# Designing a minibinder against a Culex odorant-binding protein

The target was general odorant-binding protein 66-like isoform X1 from the Culex pipiens mosquito complex, possibly a single domain of it.

Target sequence: MLTTVALGFLVLSLHQANSQECIDRKKYEAQVNACCDFPQFFTSPSTYQRQACQEELKNMALDRNNQVVCAVKCQMEKQGILEKDRVDVKKSNELTKHLDEETRDVMARLIEMCVRITNEQRSHLTKTQYKCSFFAYGFLLCLTEKMRANCPDKYWKSGGICDQWDKLGYCDDGN

Starting design, a 75-residue helical minibinder: DDDDDDDDKKIKSMLKYIRRLIRRLEKAGNDDGVDFARDFMKSIIKSADSSDKEDIIIWLRMLINLIEFFLALSD

Modelled complex:
């Protein structure tokens, strides 16, 4: 009994080391995204700014995917965060004034980092087969992923899938 | 230190996933999407030698999002 269990444990231990659990983040994307419940990065656009983008996008007759990319670009441009795929760092930081001081400091670092990160791949982010540059979406994605990877404790929601954060990924077997 | 090991595992899994997505673009006949994805990947690899692993993960996330959008258009 103990010898059989010990042998089984050794095999399971070796197998476990090689088949470390992978939790498919795509299956749980909504729950995963909720683990770091941080506030909105930038102050909300005014009603006028939001309506101006709605009109601009409506006139473009966009499909769903182009609508998302183009909406992010338009909103960032109307708020002054972005101009012709260049981030205005000063204006971006001014739009974080609704955040407490600690979170504003985090955002200032993330903005600087994400400007560098997106600029490194500028030619690929600005030249796609979509109707709008991906640069703005890429910048927002960078801010979001950096915040999630370095989530301040006060925004972290323990429990469920979030307790297994290190196991989340694009699982091999999707199978 | 433990985070570095997790980042390596994430990068490897993301690269495998991207290869699967590129094969789906190939099967869908989206040659422009395949060329874009391969060129972007080459640029990420070139930048990786001087970049933090978190930065590499961000670029791979961007590429994954772009390819998934291309696949949605091919449907």
């Amino acid at each position: 009994m103990l010898t059989t269990v010990a042998l089984g444990f050794l095999v399971l231990s070796l197998h476990q080391a090689n088949s470390q659990e992978c939790i498919d983040r795509k299956k749980y994307e909504a729950q995963v995204n909720a683990c770091c419940d941080f506030p909105q990065f930038f102050t909300s656009p005014s009603t006028y700014q939001r309506q101006a983008c709605q009109e601009e996008l409506k006139n473009m007759a966009l499909d769903r995917n182009n609508q998302v990319v183009c909406a992010v670009k338009c909103q960032m441009e109307k708020q002054g965060i972005l101009e012709k795929d260049r981030v205005d760092v000063k204006k971006s930081n001014e739009l974080t004034k609704h955040l407490d001081e600690e979170t504003r400091d985090v955002m200032a670092r993330l903005i600087e980092m994400c400007v560098r990160i997106t600029n490194e791949q500028r030619s690929h982010l600005t030249k796609t087969q979509y109707k709008c540059s991906f640069f703005a979406y890429g910048f927002l994605l960078c801010l979001t992923e950096k915040m999630r990877a370095n989530c301040p404790d006060k925004y972290w929601k323990s429990g469920g899938i979030c307790d297994q954060w290190d196991k989340l990924g694009y699982c091999d077997d999707g199978n | 230190d433990d985070d570095d090991d997790d980042d390596d595992k994430k990068i490897k899994s993301m690269l495998k996933y991207i290869r699967r997505l590129i094969r789906r673009l190939e099967k869908a006949g989206n040659d422009d999407g395949v060329d874009f994805a391969r060129d972007f990947m080459k640029s990420i690899i070139k930048s990786a030698d001087s970049s933090d692993k978190e930065d590499i993960i961000i670029w791979l996330r961007m590429l994954i999002n772009l390819i998934e959008f291309f696949l949605a258009l091919s449907d």

The target's site was mostly helical, running from Arg116 to Asn150 through a loop at Lys127 to Tyr130. Arg25, Lys26, Asn65 and the tail around Tyr170 bordered it. All structures and binding outcomes here were computed, and none was measured.

## The central helices and adjoining loop

The first candidate combined M14V, I44N and L66Y, which proved very harmful to predicted binding. Binder position 14 still touched target Tyr170, and position 44 still only grazed target Gln121. Binder Leu66 had rested on target Tyr130 and Phe134, whereas tyrosine reached Leu125, Phe134, Tyr137, Gly138 and Leu141. The binder shifted, losing hydrogen bonds from its Arg20 and Ser43. The larger ring may have forced that movement, but it was not tested alone.

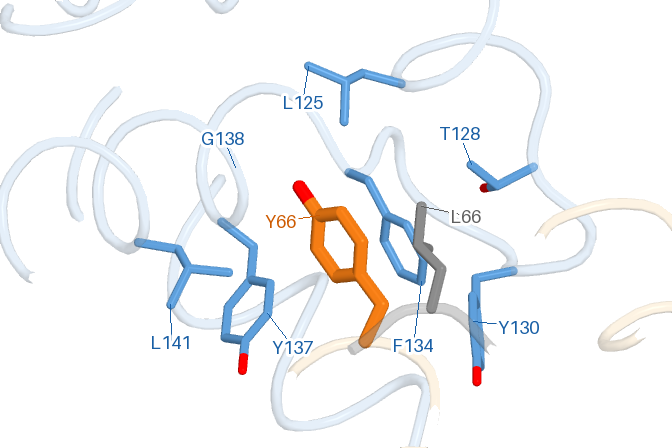
L66Y near target Leu125, Tyr130, Phe134 and Tyr137, with the old side chain gray, the new one orange and target residues blue. Throughout, dashed lines are the polar contacts of just the one model drawn; some don't hold up in repeat predictions, and the text doesn't count them.

Once F70Y was introduced, the binder was predicted to hold the target more tightly. Binder Phe70 had lain against target Gln129 and Tyr130. Tyrosine lay against Thr128 and Gln129 and hydrogen-bonded to the Gln129 backbone. A ring with a polar tip plausibly suited this loop, even though binder Phe69 lost some hydrophobic packing. This candidate became the current lead.

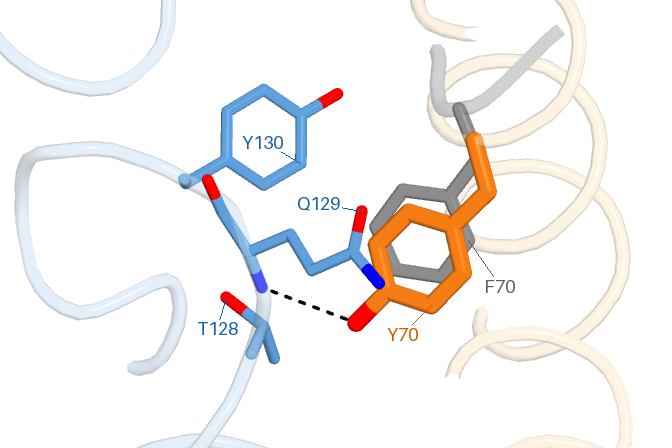
F70Y beside target Thr128, Gln129 and Tyr130.

The next candidate carried I58T, F69M and A72E, and the computed outcome was essentially no change. Binder Thr58 gave up isoleucine's packing on target Ile117 and Glu145 but hydrogen-bonded to Lys146. Binder Met69 kept phenylalanine's contacts with target Asn65 and Tyr130 and exchanged Gln129 for Val69 and Tyr137. Position 72 remained peripheral. Gains and losses may have cancelled, and the mutations were not kept.

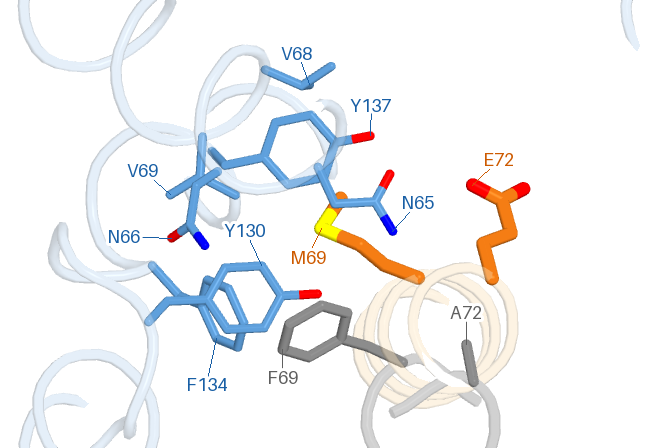
F69M and A72E near target Asn65, Val69, Tyr130 and Tyr137.

## The tail and charged rim

For R20K, predicted binding was flat. Binder Arg20 had formed a hydrogen bond to the target's Cys171 backbone and a salt bridge with Asp172. Lysine instead paired with Asp173 and touched Asn175, suggesting that the acidic tail could accommodate either positive side chain. The current lead kept arginine.

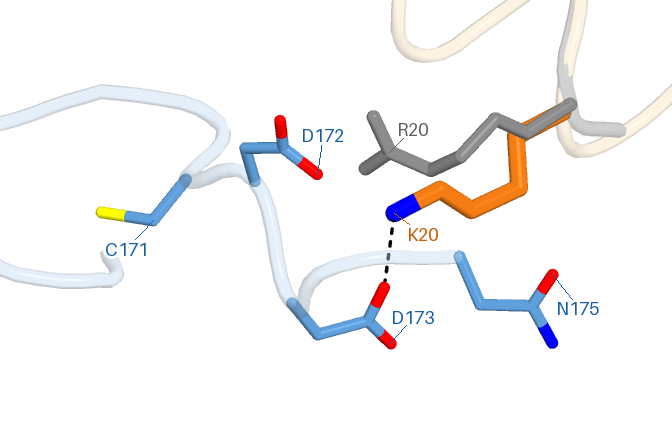
R20K beside target Cys171, Asp172, Asp173 and Asn175.

With D39A, R61E and A72E, the modelled complex seemed more loosely bound. Binder Ala39 lost aspartate's hydrogen bond to target His124, while Glu72 gained one to target Asn65. Binder Arg61 had paired with target Glu145 and hydrogen-bonded to Tyr170, but glutamate did neither and sat near the like-charged Glu29. The binder's first helix also lost contacts with Tyr170. No single mutation could be blamed, and all were dropped.

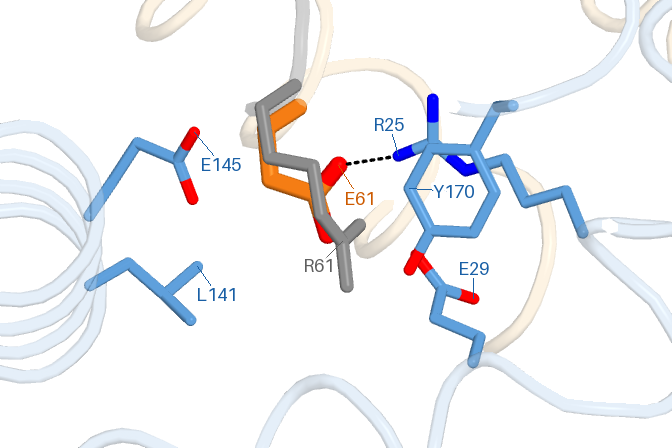
R61E among target Arg25, Glu29, Glu145 and Tyr170.

Relative to the current lead, R61E alone made the predicted interaction neither stronger nor weaker. This time binder Glu61 kept the hydrogen bond to target Tyr170 and formed a salt bridge with Arg25, while sitting near Glu145. Arginine had the reverse arrangement, so either charge apparently met both attraction and repulsion. R61E was therefore insufficient to explain the preceding decline, and it was not adopted here.

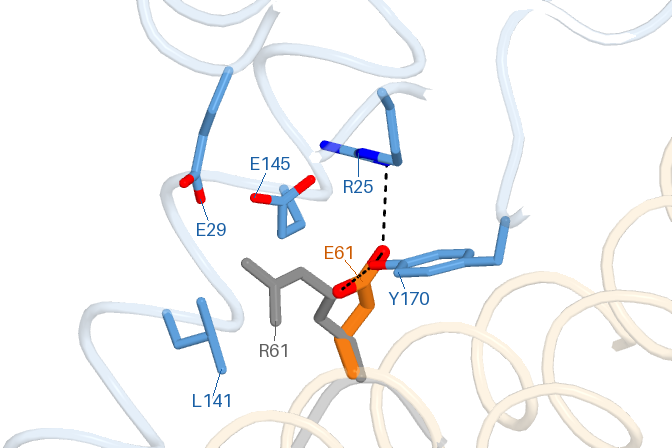
R61E with target Arg25, Leu141, Glu145 and Tyr170.

## The hydrophobic core and its edge

M62I was harmful to computed binding and was discarded. Binder Met62 had reached target Leu125 and Gly138, whereas isoleucine touched only Leu141. Binder Ser47 also lost its hydrogen bonds to target Glu120 and Gln121. Glycine leaves a hollow on a helix surface, which a long, flexible side chain probably filled better than a short, branched one.

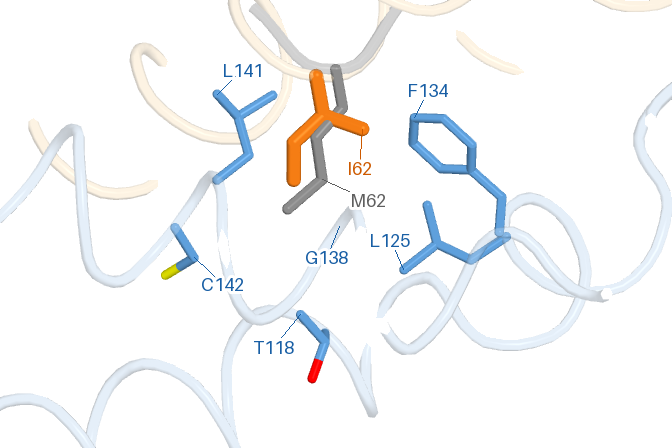
M62I near target Leu125, Gly138 and Leu141.

Once E68R was in place, the binder was expected to bind about as before. Binder Glu68 had formed a salt bridge with target Lys26, and arginine found no lasting partner. That pair seemed dispensable, as exposed salt bridges often are, though the current lead retained it.

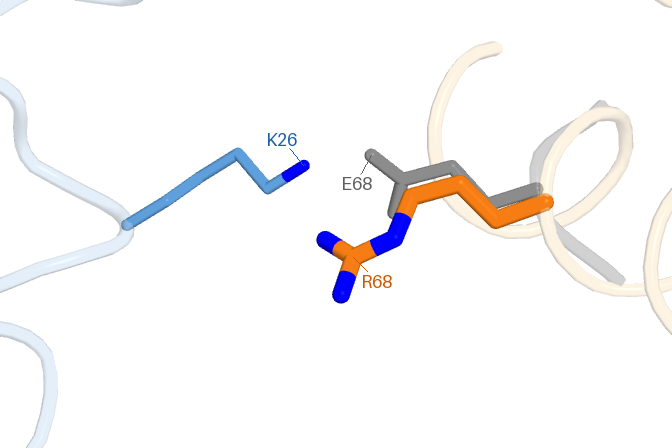
E68R beside target Lys26.

Another candidate introduced F40K, M62Y and E68I, and the predicted outcome was a steep decline. No reliable binding arrangement emerged, so new contacts could not be read. Binder Phe40 had covered target Gln121, His124 and Leu125, Met62 had sat against Gly138, and Glu68 had paired with Lys26. A charge at 40 or a bulky ring at 62 could have disrupted the core, but their effects were not separated. The current lead stood.

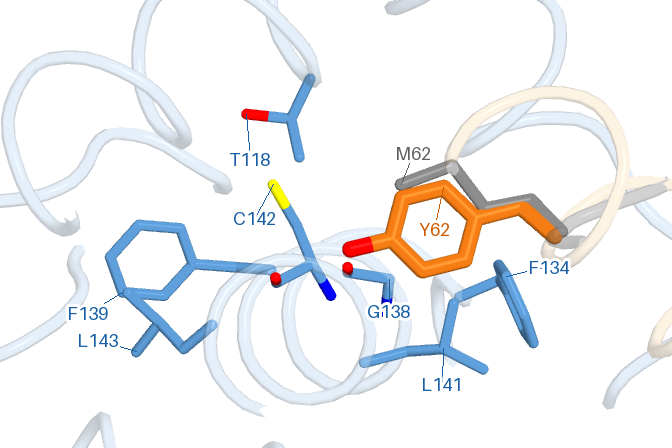
M62Y laid onto the earlier design's pose, near target Phe134, Gly138, Leu141 and Cys142.

## The flanks of the interface

For R61E, F69M and L73D together, predicted binding was up. Binder Glu61 again traded a salt bridge with target Glu145 for one with Arg25. Compared with phenylalanine, binder Met69 added packing on target Phe134 and backbone hydrogen bonds to Asn65 and Tyr130. Binder Leu73 had only brushed target Gln129, but aspartate hydrogen-bonded to Asn65, Gln129 and Tyr130. That network was a plausible source of the gain, although L73D was never isolated. All three mutations entered the current lead.

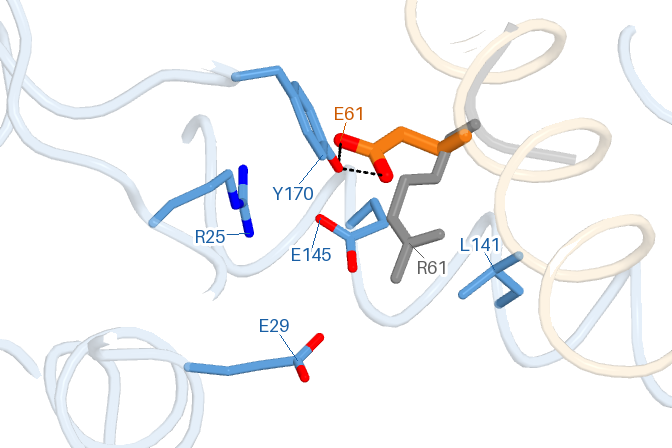
R61E amid target Arg25, Glu29, Glu145 and Tyr170.

With K10L, the modelled complex seemed just as tightly bound. Binder Lys10 had sat near the like-charged target Arg25, and leucine packed against Arg25 and Tyr170 instead. The salt bridge from binder Glu61 to Arg25 disappeared, perhaps offsetting any benefit. Lysine stayed.

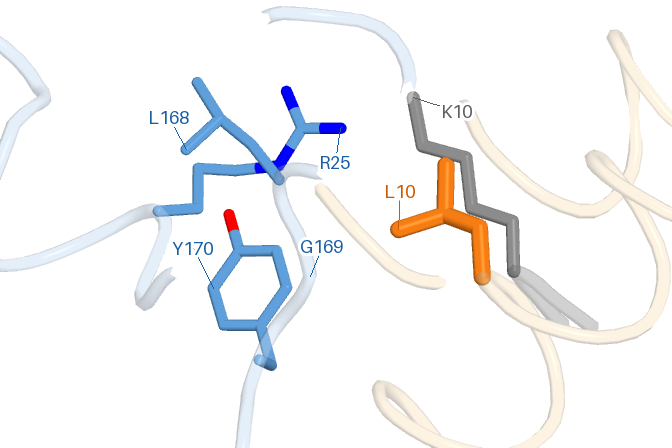
K10L beside target Arg25 and Tyr170.

Against the current lead, D5K left the predicted interaction about equally strong and was not kept. Neither side chain at binder position 5 engaged the target consistently, which probably explained why reversing the charge mattered little.

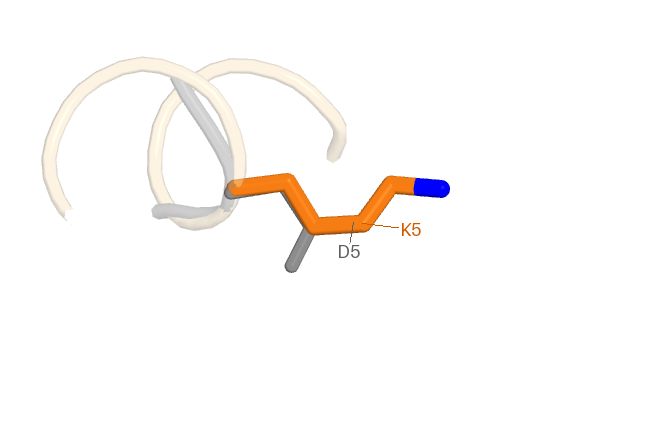
D5K, with no target residue close enough to draw.

The combination M14H, L66I and Y70N was harmful to modelled binding. Binder His14 touched target Tyr170 as methionine had, and Ile66 kept leucine's contacts with target Thr128 and Phe134 while adding Tyr130. Binder Asn70 hydrogen-bonded to target Gln129 but lacked tyrosine's packing on Gln129 and Tyr130. Losing the ring may have mattered, though the other mutations could have contributed. None was carried forward.

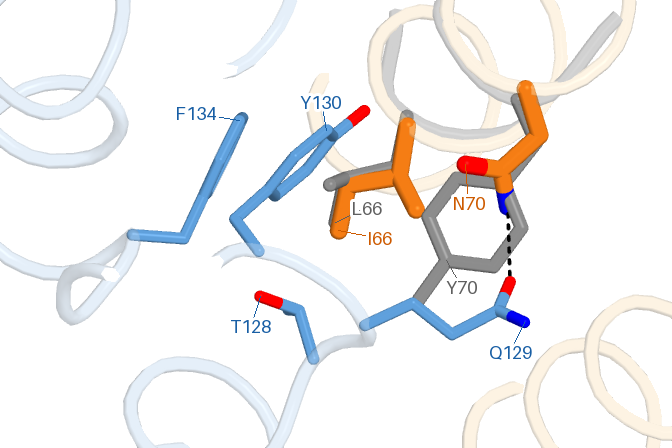
L66I and Y70N near target Thr128, Gln129, Tyr130 and Phe134.

Once D55S, A72S and D73S were applied, the binder was predicted to hold the target more loosely. Binder Ser55 still touched target Ile117 but lost aspartate's salt bridges with Arg116 and Lys146. Binder Ser73 kept a hydrogen bond to target Asn65 but lost those to Gln129 and Tyr130. Binder Ser72 gained one to Asn65, apparently too little to compensate. Either aspartate, or both, may have been important, and the current lead kept them.

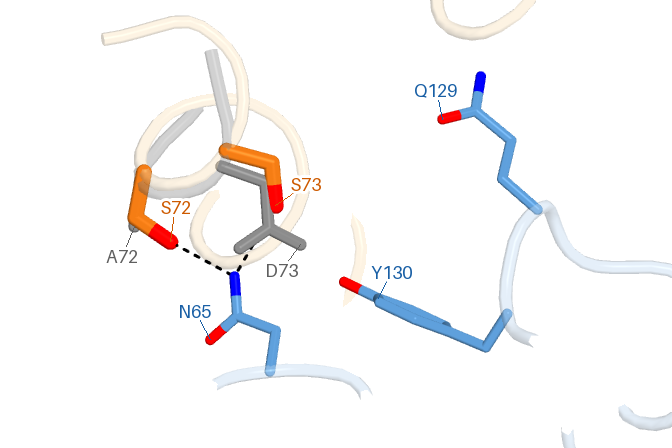
D73S and A72S near target Asn65, Gln129 and Tyr130.

The mutation S51A brought no appreciable change in computed binding and was not adopted. Binder position 51 lay in a loop and had no persistent contact with the target as either serine or alanine.

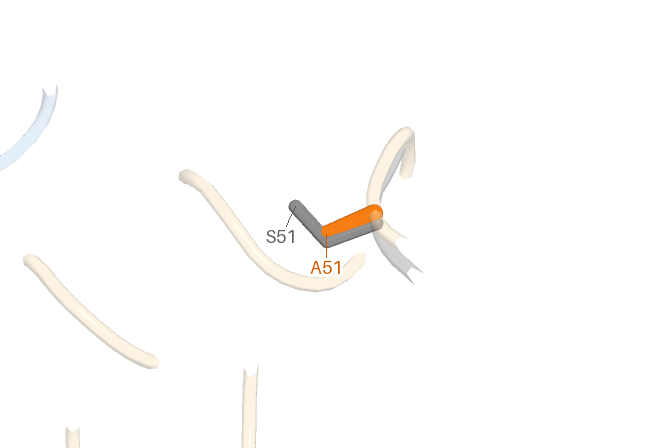
S51A, with no target residue near enough to show.

## What the target favored

The best design carried R61E, F69M, F70Y and L73D. It was predicted to bind far better than the start, with a confidently modelled interface.

Final sequence: DDDDDDDDKKIKSMLKYIRRLIRRLEKAGNDDGVDFARDFMKSIIKSADSSDKEDIIIWLEMLINLIEMYLADSD

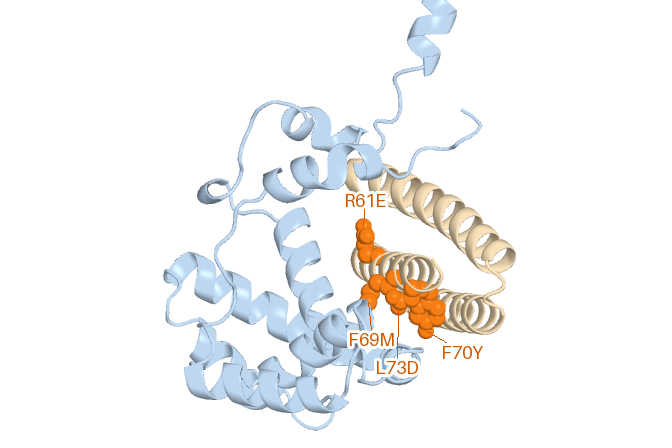
The final complex, with the target pale blue, the binder pale orange and side chains that differ from the start as orange spheres.

The predictions favored a flexible hydrophobic side chain at binder position 62, against target Leu125, Gly138 and Leu141. Around it, binder Phe40, Ile58, Trp59 and Leu66 covered the target's central helices, though none was tested alone. At the target's Gln129 loop, tyrosine was preferred at binder position 70, offering both packing and hydrogen bonding. The best design also had methionine at 69, aspartate at 73 facing target Asn65 and the loop, and aspartate at 55 facing target Arg116 and Lys146.

Binder positions 5, 10, 20, 51, 61 and 68 tolerated the single mutations tried. The predictions argued against isoleucine at 62. More tentatively, because these came in combinations, they argued against tyrosine at 62 or 66, lysine at 40, removing the ring at 70 and replacing the aspartates at 55 and 73 with serine.